The target was a DUF1659 domain-containing protein from Eubacteriales.

Target sequence: MAVQAEVKSVKLQIKYLGEVVNGRQTYITKTYNRVKPNAQNQDIYDVGKIIAGLQTNPLYGISKSEDSGLSEA

Starting nanobody, numbered sequentially along the chain: QVQLVESGGGLVQAGGSLRLSCAASGYVDGLTYVGWYRQAPGKERELVAGINFVYGPIYYADSVKGRFTISRDNAKNTVYLQMNSLKPEDTAVYYCAAPPPEHDEDWYWGQGTQVTVSS

In silico complex, binder last:
Amino acid sequence: MAVQAEVKSVKLQIKYLGEVVNGRQTYITKTYNRVKPNAQNQDIYDVGKIIAGLQTNPLYGISKSEDSGLSEA
Amino acid sequence: QVQLVESGGGLVQAGGSLRLSCAASGYVDGLTYVGWYRQAPGKERELVAGINFVYGPIYYADSVKGRFTISRDNAKNTVYLQMNSLKPEDTAVYYCAAPPPEHDEDWYWGQGTQVTVSS
């Protein structure tokens, strides 16, 4: 019995720092759905950097969210 | 919890350099990011540089690009801000700050270190 995984969806998430309000650091998160499941991590990261460079909030982090189904072969 | 302690501030002439240190202690296993902020009198606190330990992006504000460098010593739980070609406009209290492991709590902030750049 072999369990296999199939990627169901991939999202690109870009998190920015917002303004500091009353001493508290705030966040802004943008999520981009429908990333191609076989997209290379370097390409996803590079796209995230390009998007982040087109706006003024400080880039905090770039991440990939991957959801996979598990099944028996 | 985490404590952050800044050091390395002082008085320097324009064109000079300073290196700030942000030493983290306590429960440091959960630290994922450190930002250097500054606040000049009568102005709002602004982020000047940030380093993400997990994803790897480094951020610099436009006003400091090419002059400031943020770096991390993995072994010492210390983040540095190398400040070169200092200008009087860089005069401020510099703070380091880091997020808690849980986003529903306030960030940790250091006490601040004064940087004064004379013309």

All structures and binding outcomes here were computed, and none was backed by experiment.

The first variant, with serine in place of the binder's Asp106 in CDR3, was predicted to preserve the affinity of the starting design. Asp106 had rested against the target's Arg24 in a salt bridge, which a neutral serine cannot form. The variant had no reliably modelled pose, but the tie suggested that this charge pair was dispensable. The starting design remained the reference, meaning the best design so far, on which each new variant was built.

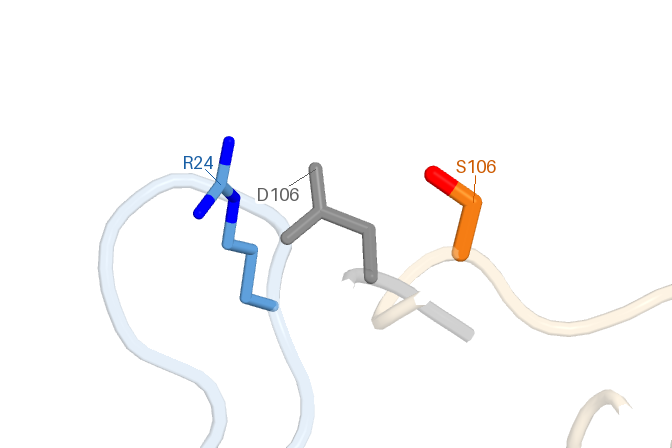
Serine in place of Asp106 near target Arg24, with the old side chain gray, the new one orange and the target blue. Here and below, any dashes link polar atoms that lie close in one sampled model; a bond that most other predictions lack is treated as absent in the text.

With glycine in place of Tyr33 in CDR1, predicted affinity moved downward. The tyrosine ring had lain against the target's Leu17 and Tyr60, and glycine has no side chain to cover them. The variant could not be placed with confidence, so lost packing was only the likely cause. The reference was kept.

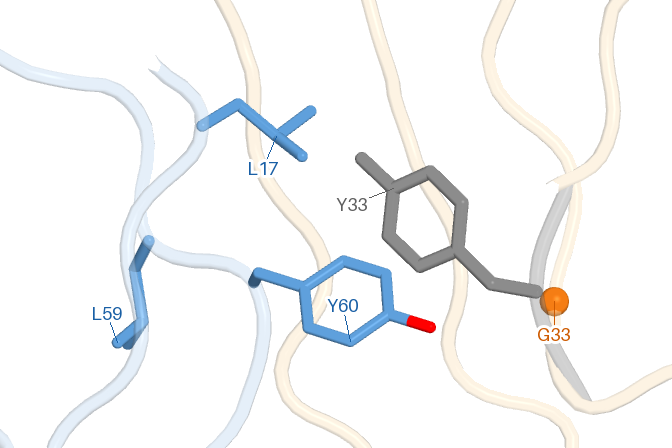
Glycine in place of Tyr33, overlaid on the reference pose with target Leu17, Leu59 and Tyr60.

Serine in place of Tyr33 made the binder inferior to the reference in predicted binding, and it was discarded. Again the pose was uncertain. Serine offers a hydroxyl without a ring, which suggested that the ring was what suited the target's Leu17 and Tyr60.

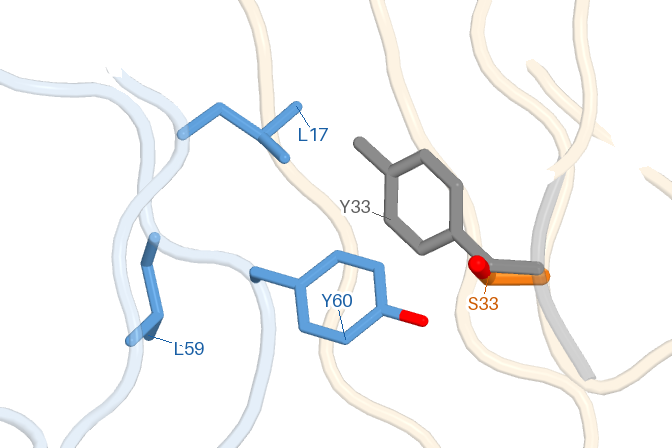
Serine in place of Tyr33, overlaid on the reference pose with target Leu17, Leu59 and Tyr60.

A variant with phenylalanine in place of Tyr33 and tyrosine in place of His103 in CDR3 was predicted to bind better. Phe33 kept the contacts with the target's Leu17 and Tyr60. His103 had grazed the target's Lys15, whereas Tyr103 found no lasting partner. Elsewhere, the binder's framework residue Glu44 gained contact with target Val20 and a hydrogen bond to the backbone of target Asn22. Neither mutation could be credited alone, and both entered the new reference.

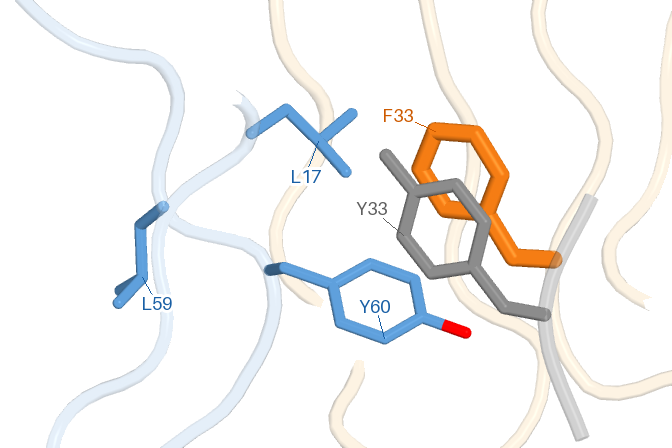
Phenylalanine in place of Tyr33, beside target Leu17, Leu59 and Tyr60.

Valine in place of Phe33 was predicted to reduce affinity sharply compared with the reference, and was not kept. No dependable pose emerged. Valine is hydrophobic but short and branched, so it probably could not span the target's Leu17 and Tyr60 as the flat ring had.

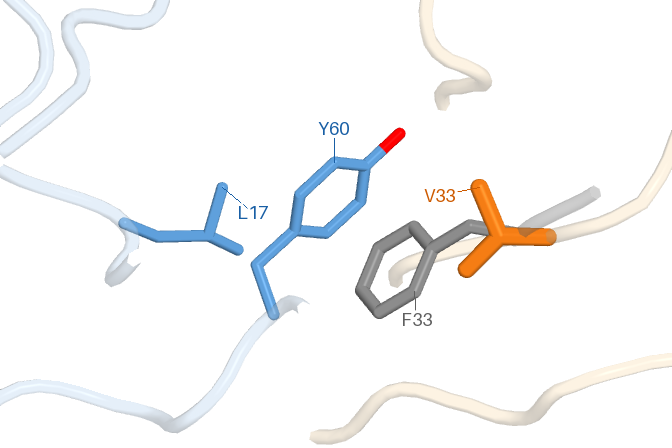
Valine in place of Phe33, overlaid on the reference pose with target Leu17 and Tyr60.

With phenylalanine in place of Tyr55 in CDR2, computed affinity hardly moved. Tyr55 had lain against the target's Gly61, and Phe55 kept that contact while also reaching the target's Tyr45. Shedding the hydroxyl and adding this contact apparently brought no net benefit, and the reference retained tyrosine.

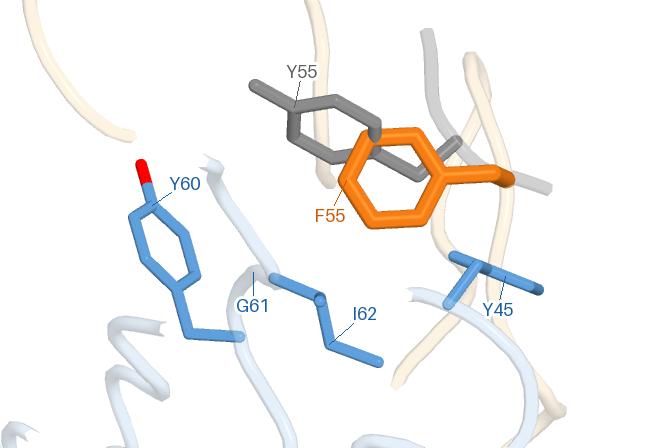
Phenylalanine in place of Tyr55, beside target Tyr45, Tyr60, Gly61 and Ile62.

In predicted binding, aspartate in place of Phe33 left the binder far inferior to the reference, which stayed unchanged. The variant had no trustworthy pose. A small carboxylate is costly to strip of water, and was presumably a poor substitute for a ring against the target's Leu17 and Tyr60.

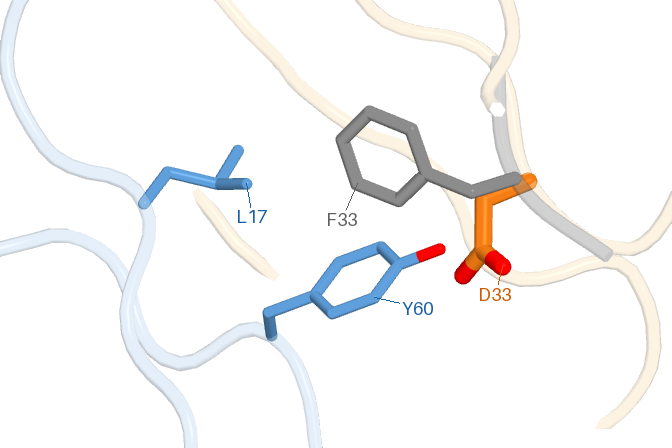
Aspartate in place of Phe33, overlaid on the reference pose with target Leu17 and Tyr60.

Aspartate in place of Pro57 in CDR2 was predicted to make the nanobody bind better, and it joined the reference. Pro57 had made no persistent contact in the preceding reference, while Asp57 formed a salt bridge with the target's Lys49. The binder's Asn52 gained a hydrogen bond to the backbone of target Leu59, and its Tyr55 gained contact with that leucine and a backbone hydrogen bond to target Lys49. Packing was lost between binder Phe33 and target Tyr60, and between binder Tyr37 and target Gln25. The benefit could have come from the charge pair or from freeing the loop of a rigid proline.

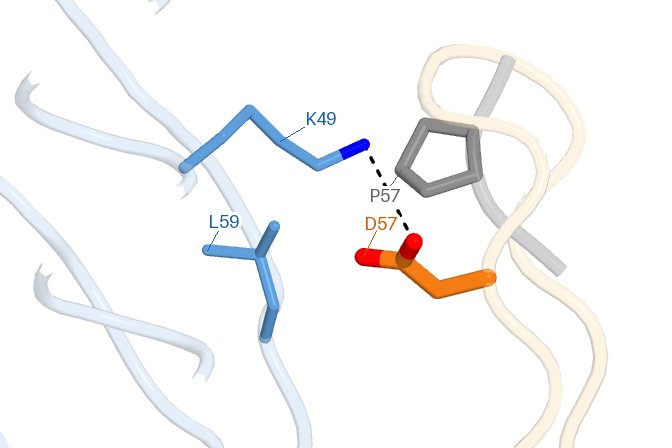
Aspartate in place of Pro57, beside target Lys49 and Leu59.

Arginine in place of Asn52 together with phenylalanine in place of Tyr59, both in CDR2, was predicted to reduce affinity. Asn52 had hydrogen-bonded to the backbone of the target's Leu59 and Tyr60. Arg52 instead leaned on those residues and bonded to target Tyr45, bringing its positive charge close to target Lys49, which lost its bond to the binder's Tyr55 backbone. Phe59 still met the target's Pro58, so arginine seemed the likelier cause, although it was not tested alone. Neither mutation was kept.

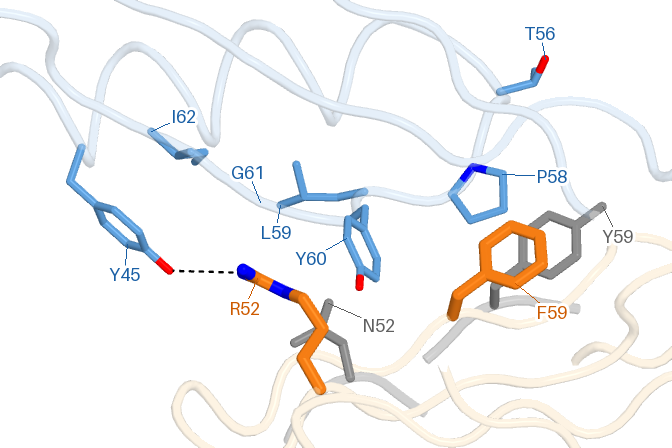
Arginine in place of Asn52 and phenylalanine in place of Tyr59, with target residues including Tyr45, Pro58, Leu59 and Tyr60.

With threonine in place of Phe33, predicted affinity moved steeply downward, and the reference stood. Phe33 had been resting on the target's Leu17, while the variant could not be positioned reliably. Threonine resembles valine in shape and is more polar, so it probably failed to replace the ring's broad surface as well.

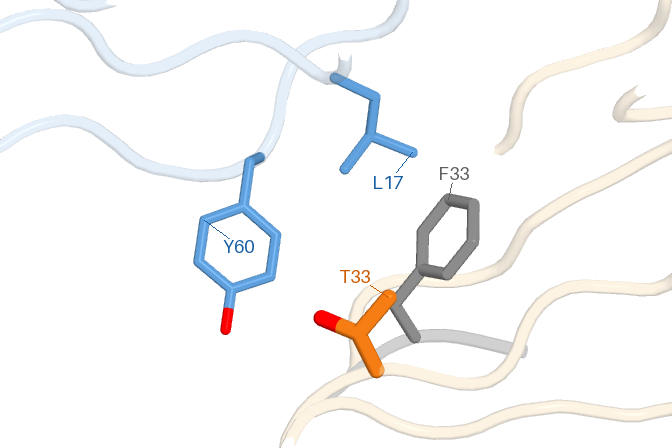
Threonine in place of Phe33, beside target Leu17 and Tyr60.

Leucine in place of Tyr55 made the binder superior to the reference in predicted binding and was carried forward. Leu55 kept the packing against the target's Tyr45, Leu59 and Gly61 and the backbone hydrogen bond to target Lys49. It gave up tyrosine's contact and hydrogen bond with target Ile62, while the binder's Phe33 regained target Tyr60. The smaller side chain may have fitted this largely nonpolar patch more comfortably, even though it reached less of the target.

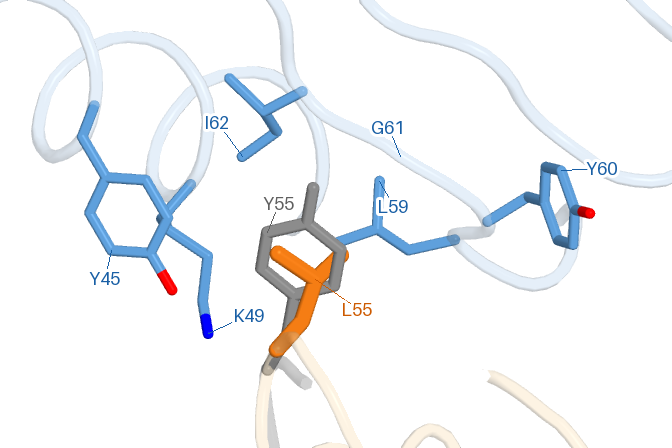
Leucine in place of Tyr55, with target residues including Tyr45, Lys49, Leu59, Gly61 and Ile62.

A variant with leucine in place of Tyr59 and isoleucine in place of Tyr103 was expected to bind worse and was set aside. The new leucine still met the target's Pro58, and Ile103 lacked the faint contact that Tyr103 had by then made with target Lys15. In CDR2, Asn52 lost its bond to the backbone of target Leu59, and Leu55 lost its hold on target Lys49 and Gly61. A ring at binder position 59 may have helped seat that loop, but the paired mutations left this unproven.

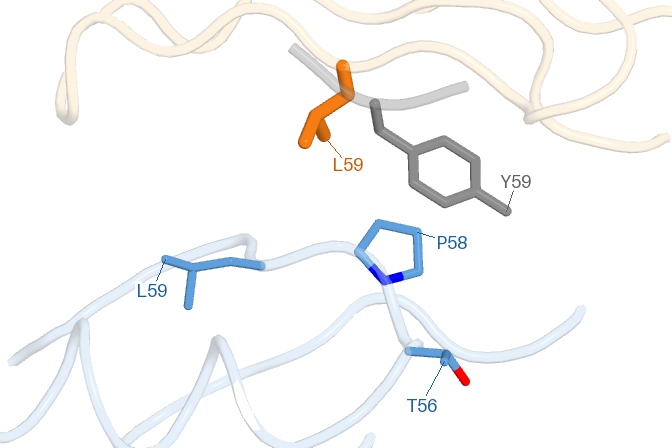
Leucine in place of Tyr59, beside target Thr56, Pro58 and Leu59.

Threonine in place of Phe33 combined with glutamate in place of Trp107 in CDR3 was predicted to reduce affinity greatly. Trp107 had covered the target's Leu17, Gln25, Tyr27 and Tyr60 and hydrogen-bonded to that Tyr27. With both aromatic side chains gone, no convincing pose was found, and the reference was retained. Thr33 had already been very damaging alone, so glutamate's share of the loss was unknown.

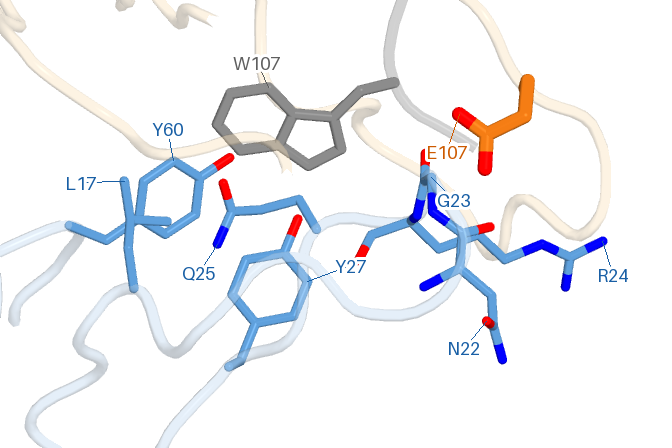
Glutamate in place of Trp107, overlaid on the reference pose with target residues including Leu17, Gln25, Tyr27 and Tyr60.

With tryptophan in place of Asp57, modelled affinity stayed about level. Trp57 exchanged the salt bridge for packing along the target's Lys49, Ala52, Gly53 and Leu59, while the binder's Phe33 lost target Tyr60. Either the new packing compensated, or the charge had mattered less than removing proline. Asp57 stayed in the reference.

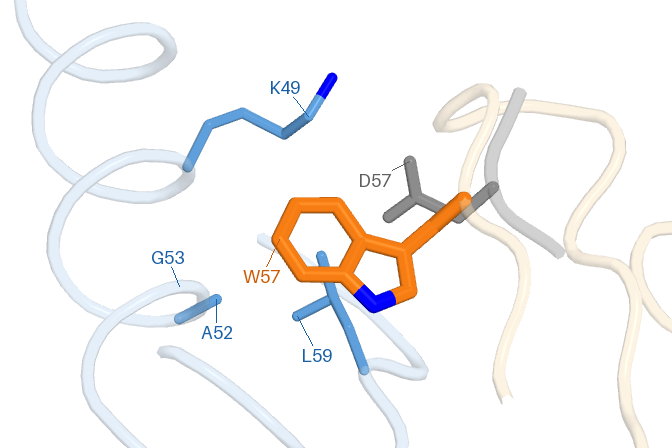
Tryptophan in place of Asp57, beside target Lys49, Ala52, Gly53 and Leu59.

In computed binding, aspartate in place of Pro100 in CDR3 made the binder superior, and this variant became the reference. Neither residue touched the target consistently. However, the binder's Asp104 gained a salt bridge with target Lys15, along with packing and a backbone hydrogen bond to target Tyr27, while its Trp107 lost target Tyr60. The effect appeared indirect, perhaps because replacing proline let the loop adopt a better-fitting shape.

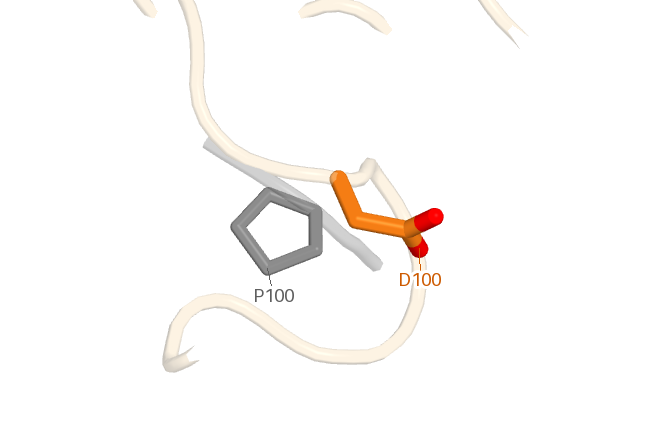
Aspartate in place of Pro100, with no target residue near enough to be drawn.

Tyrosine in place of Leu55 together with phenylalanine in place of Trp107 was predicted to make the nanobody bind far worse, and neither was adopted. Tyr55 recovered its contacts with the target's Ile62. Phe107 met the target's Gln25, Tyr27 and Tyr60 but missed its Leu17 and, lacking the indole nitrogen, made no hydrogen bond to its Tyr27. The binder's Asp104 also lost that tyrosine, and its Asn52 lost the bond to target Tyr60. New contacts from binder Glu44 and Glu105 evidently did not compensate. Either mutation could have contributed.

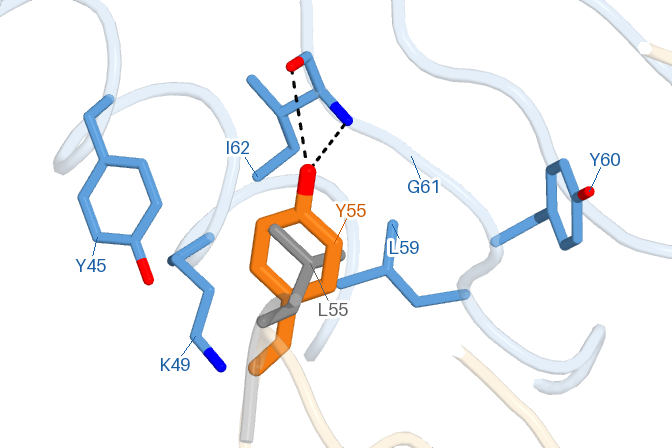
Tyrosine in place of Leu55, with target residues including Tyr45, Lys49, Leu59, Gly61 and Ile62.

Threonine in place of Asn52 was predicted to reduce affinity relative to the reference, which was kept. The hydrogen bonds to the backbone of the target's Leu59 and Tyr60 gave way to a glancing touch. Threonine is polar too, but probably lacked the reach and geometry of the asparagine amide.

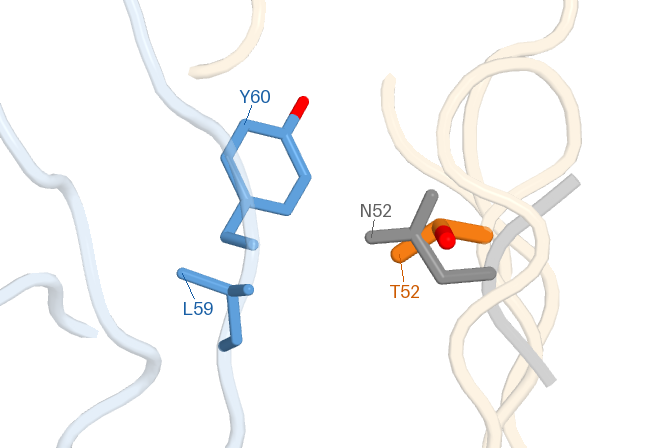
Threonine in place of Asn52, beside target Leu59 and Tyr60.

With tyrosine in place of Phe33 and glycine in place of Asp57, expected affinity was essentially unchanged, and the reference stayed. Tyr33 met the target's Leu17 and Tyr60 as phenylalanine had. Gly57 gave up the salt bridge to target Lys49, while the binder's Leu55 gained target Ile62. Unless the mutations offset each other, this suggested that either ring served at position 33 and that position 57 had benefited mainly from losing proline.

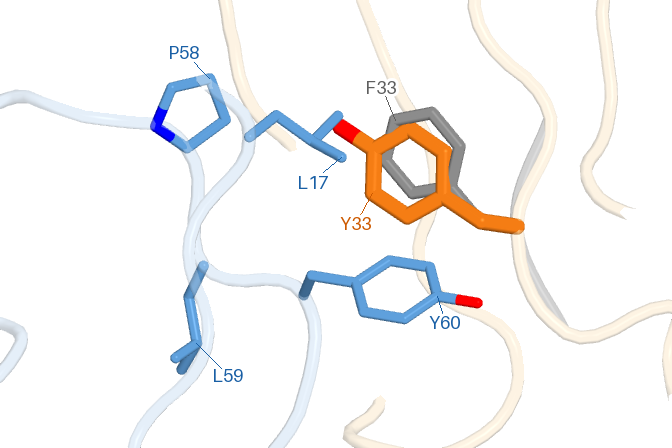
Tyrosine in place of Phe33, beside target Leu17, Pro58, Leu59 and Tyr60.

Tyrosine in place of Leu55, on its own, left the binder inferior to the reference in predicted binding and was not kept. Tyr55 retained leucine's contacts and added packing on the target's Ile62 and a hydrogen bond to its backbone, so the contacts did not explain the loss. The result did agree with the earlier preference for leucine. It also implied that Phe107 had deepened the much larger drop seen when the two were combined.

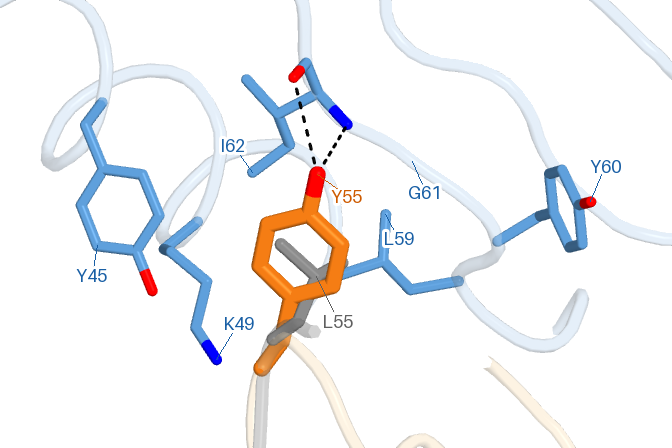
Tyrosine in place of Leu55, beside target Tyr45, Lys49, Leu59, Tyr60, Gly61 and Ile62.

The best design overall carried phenylalanine in place of Tyr33, leucine in place of Tyr55, aspartate in place of both Pro57 and Pro100, and tyrosine in place of His103. It was predicted to bind far better than the starting nanobody, although its interface was modelled with only moderate confidence.

Final sequence: QVQLVESGGGLVQAGGSLRLSCAASGYVDGLTFVGWYRQAPGKERELVAGINFVLGDIYYADSVKGRFTISRDNAKNTVYLQMNSLKPEDTAVYYCAAPDPEYDEDWYWGQGTQVTVSS

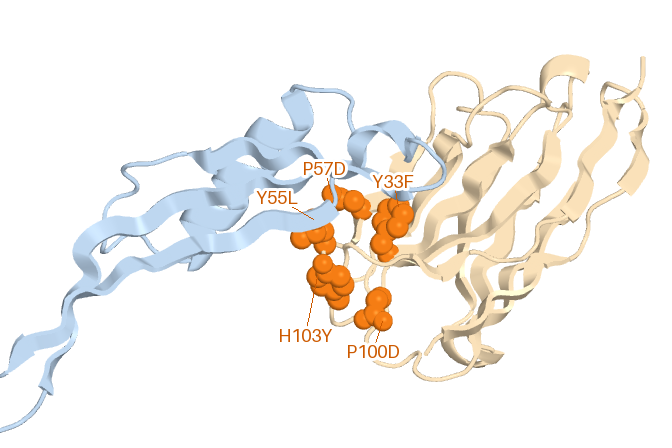
The whole final complex, with the target pale blue, the binder pale orange and the side chains that differ from the start as orange spheres.

Taken together, the predictions favored aromatic side chains over the target's Leu17, Tyr27 and Tyr60. That meant phenylalanine or tyrosine at binder position 33 and, on evidence from paired mutations, tryptophan at 107. In CDR2 they favored asparagine at 52 to bond with the backbone of target Leu59 and Tyr60, and leucine at 55 against target Tyr45, Leu59 and Gly61. Tyrosine at binder position 59, on target Pro58, was the safest choice, though it was never changed alone.

Aspartate was preferred to proline at binder positions 57 and 100, possibly through loop shape. Position 57 also accepted tryptophan and, alongside another mutation, glycine. Around these positions, the final model paired the binder's Asp57, Asp104 and Glu105 with the target's Lys49, Lys15 and Arg24, respectively, although no salt bridge was shown to be essential. The binder's Tyr37, Glu44, Arg45, Leu47 and Pro99 also met the target but went untested.

Above all, the predictions disfavored small or charged replacements for the ring at binder position 33. They also weighed against shrinking Trp107, returning tyrosine to 55, and replacing Asn52 with threonine or, less certainly, with an arginine close to the target's Lys49.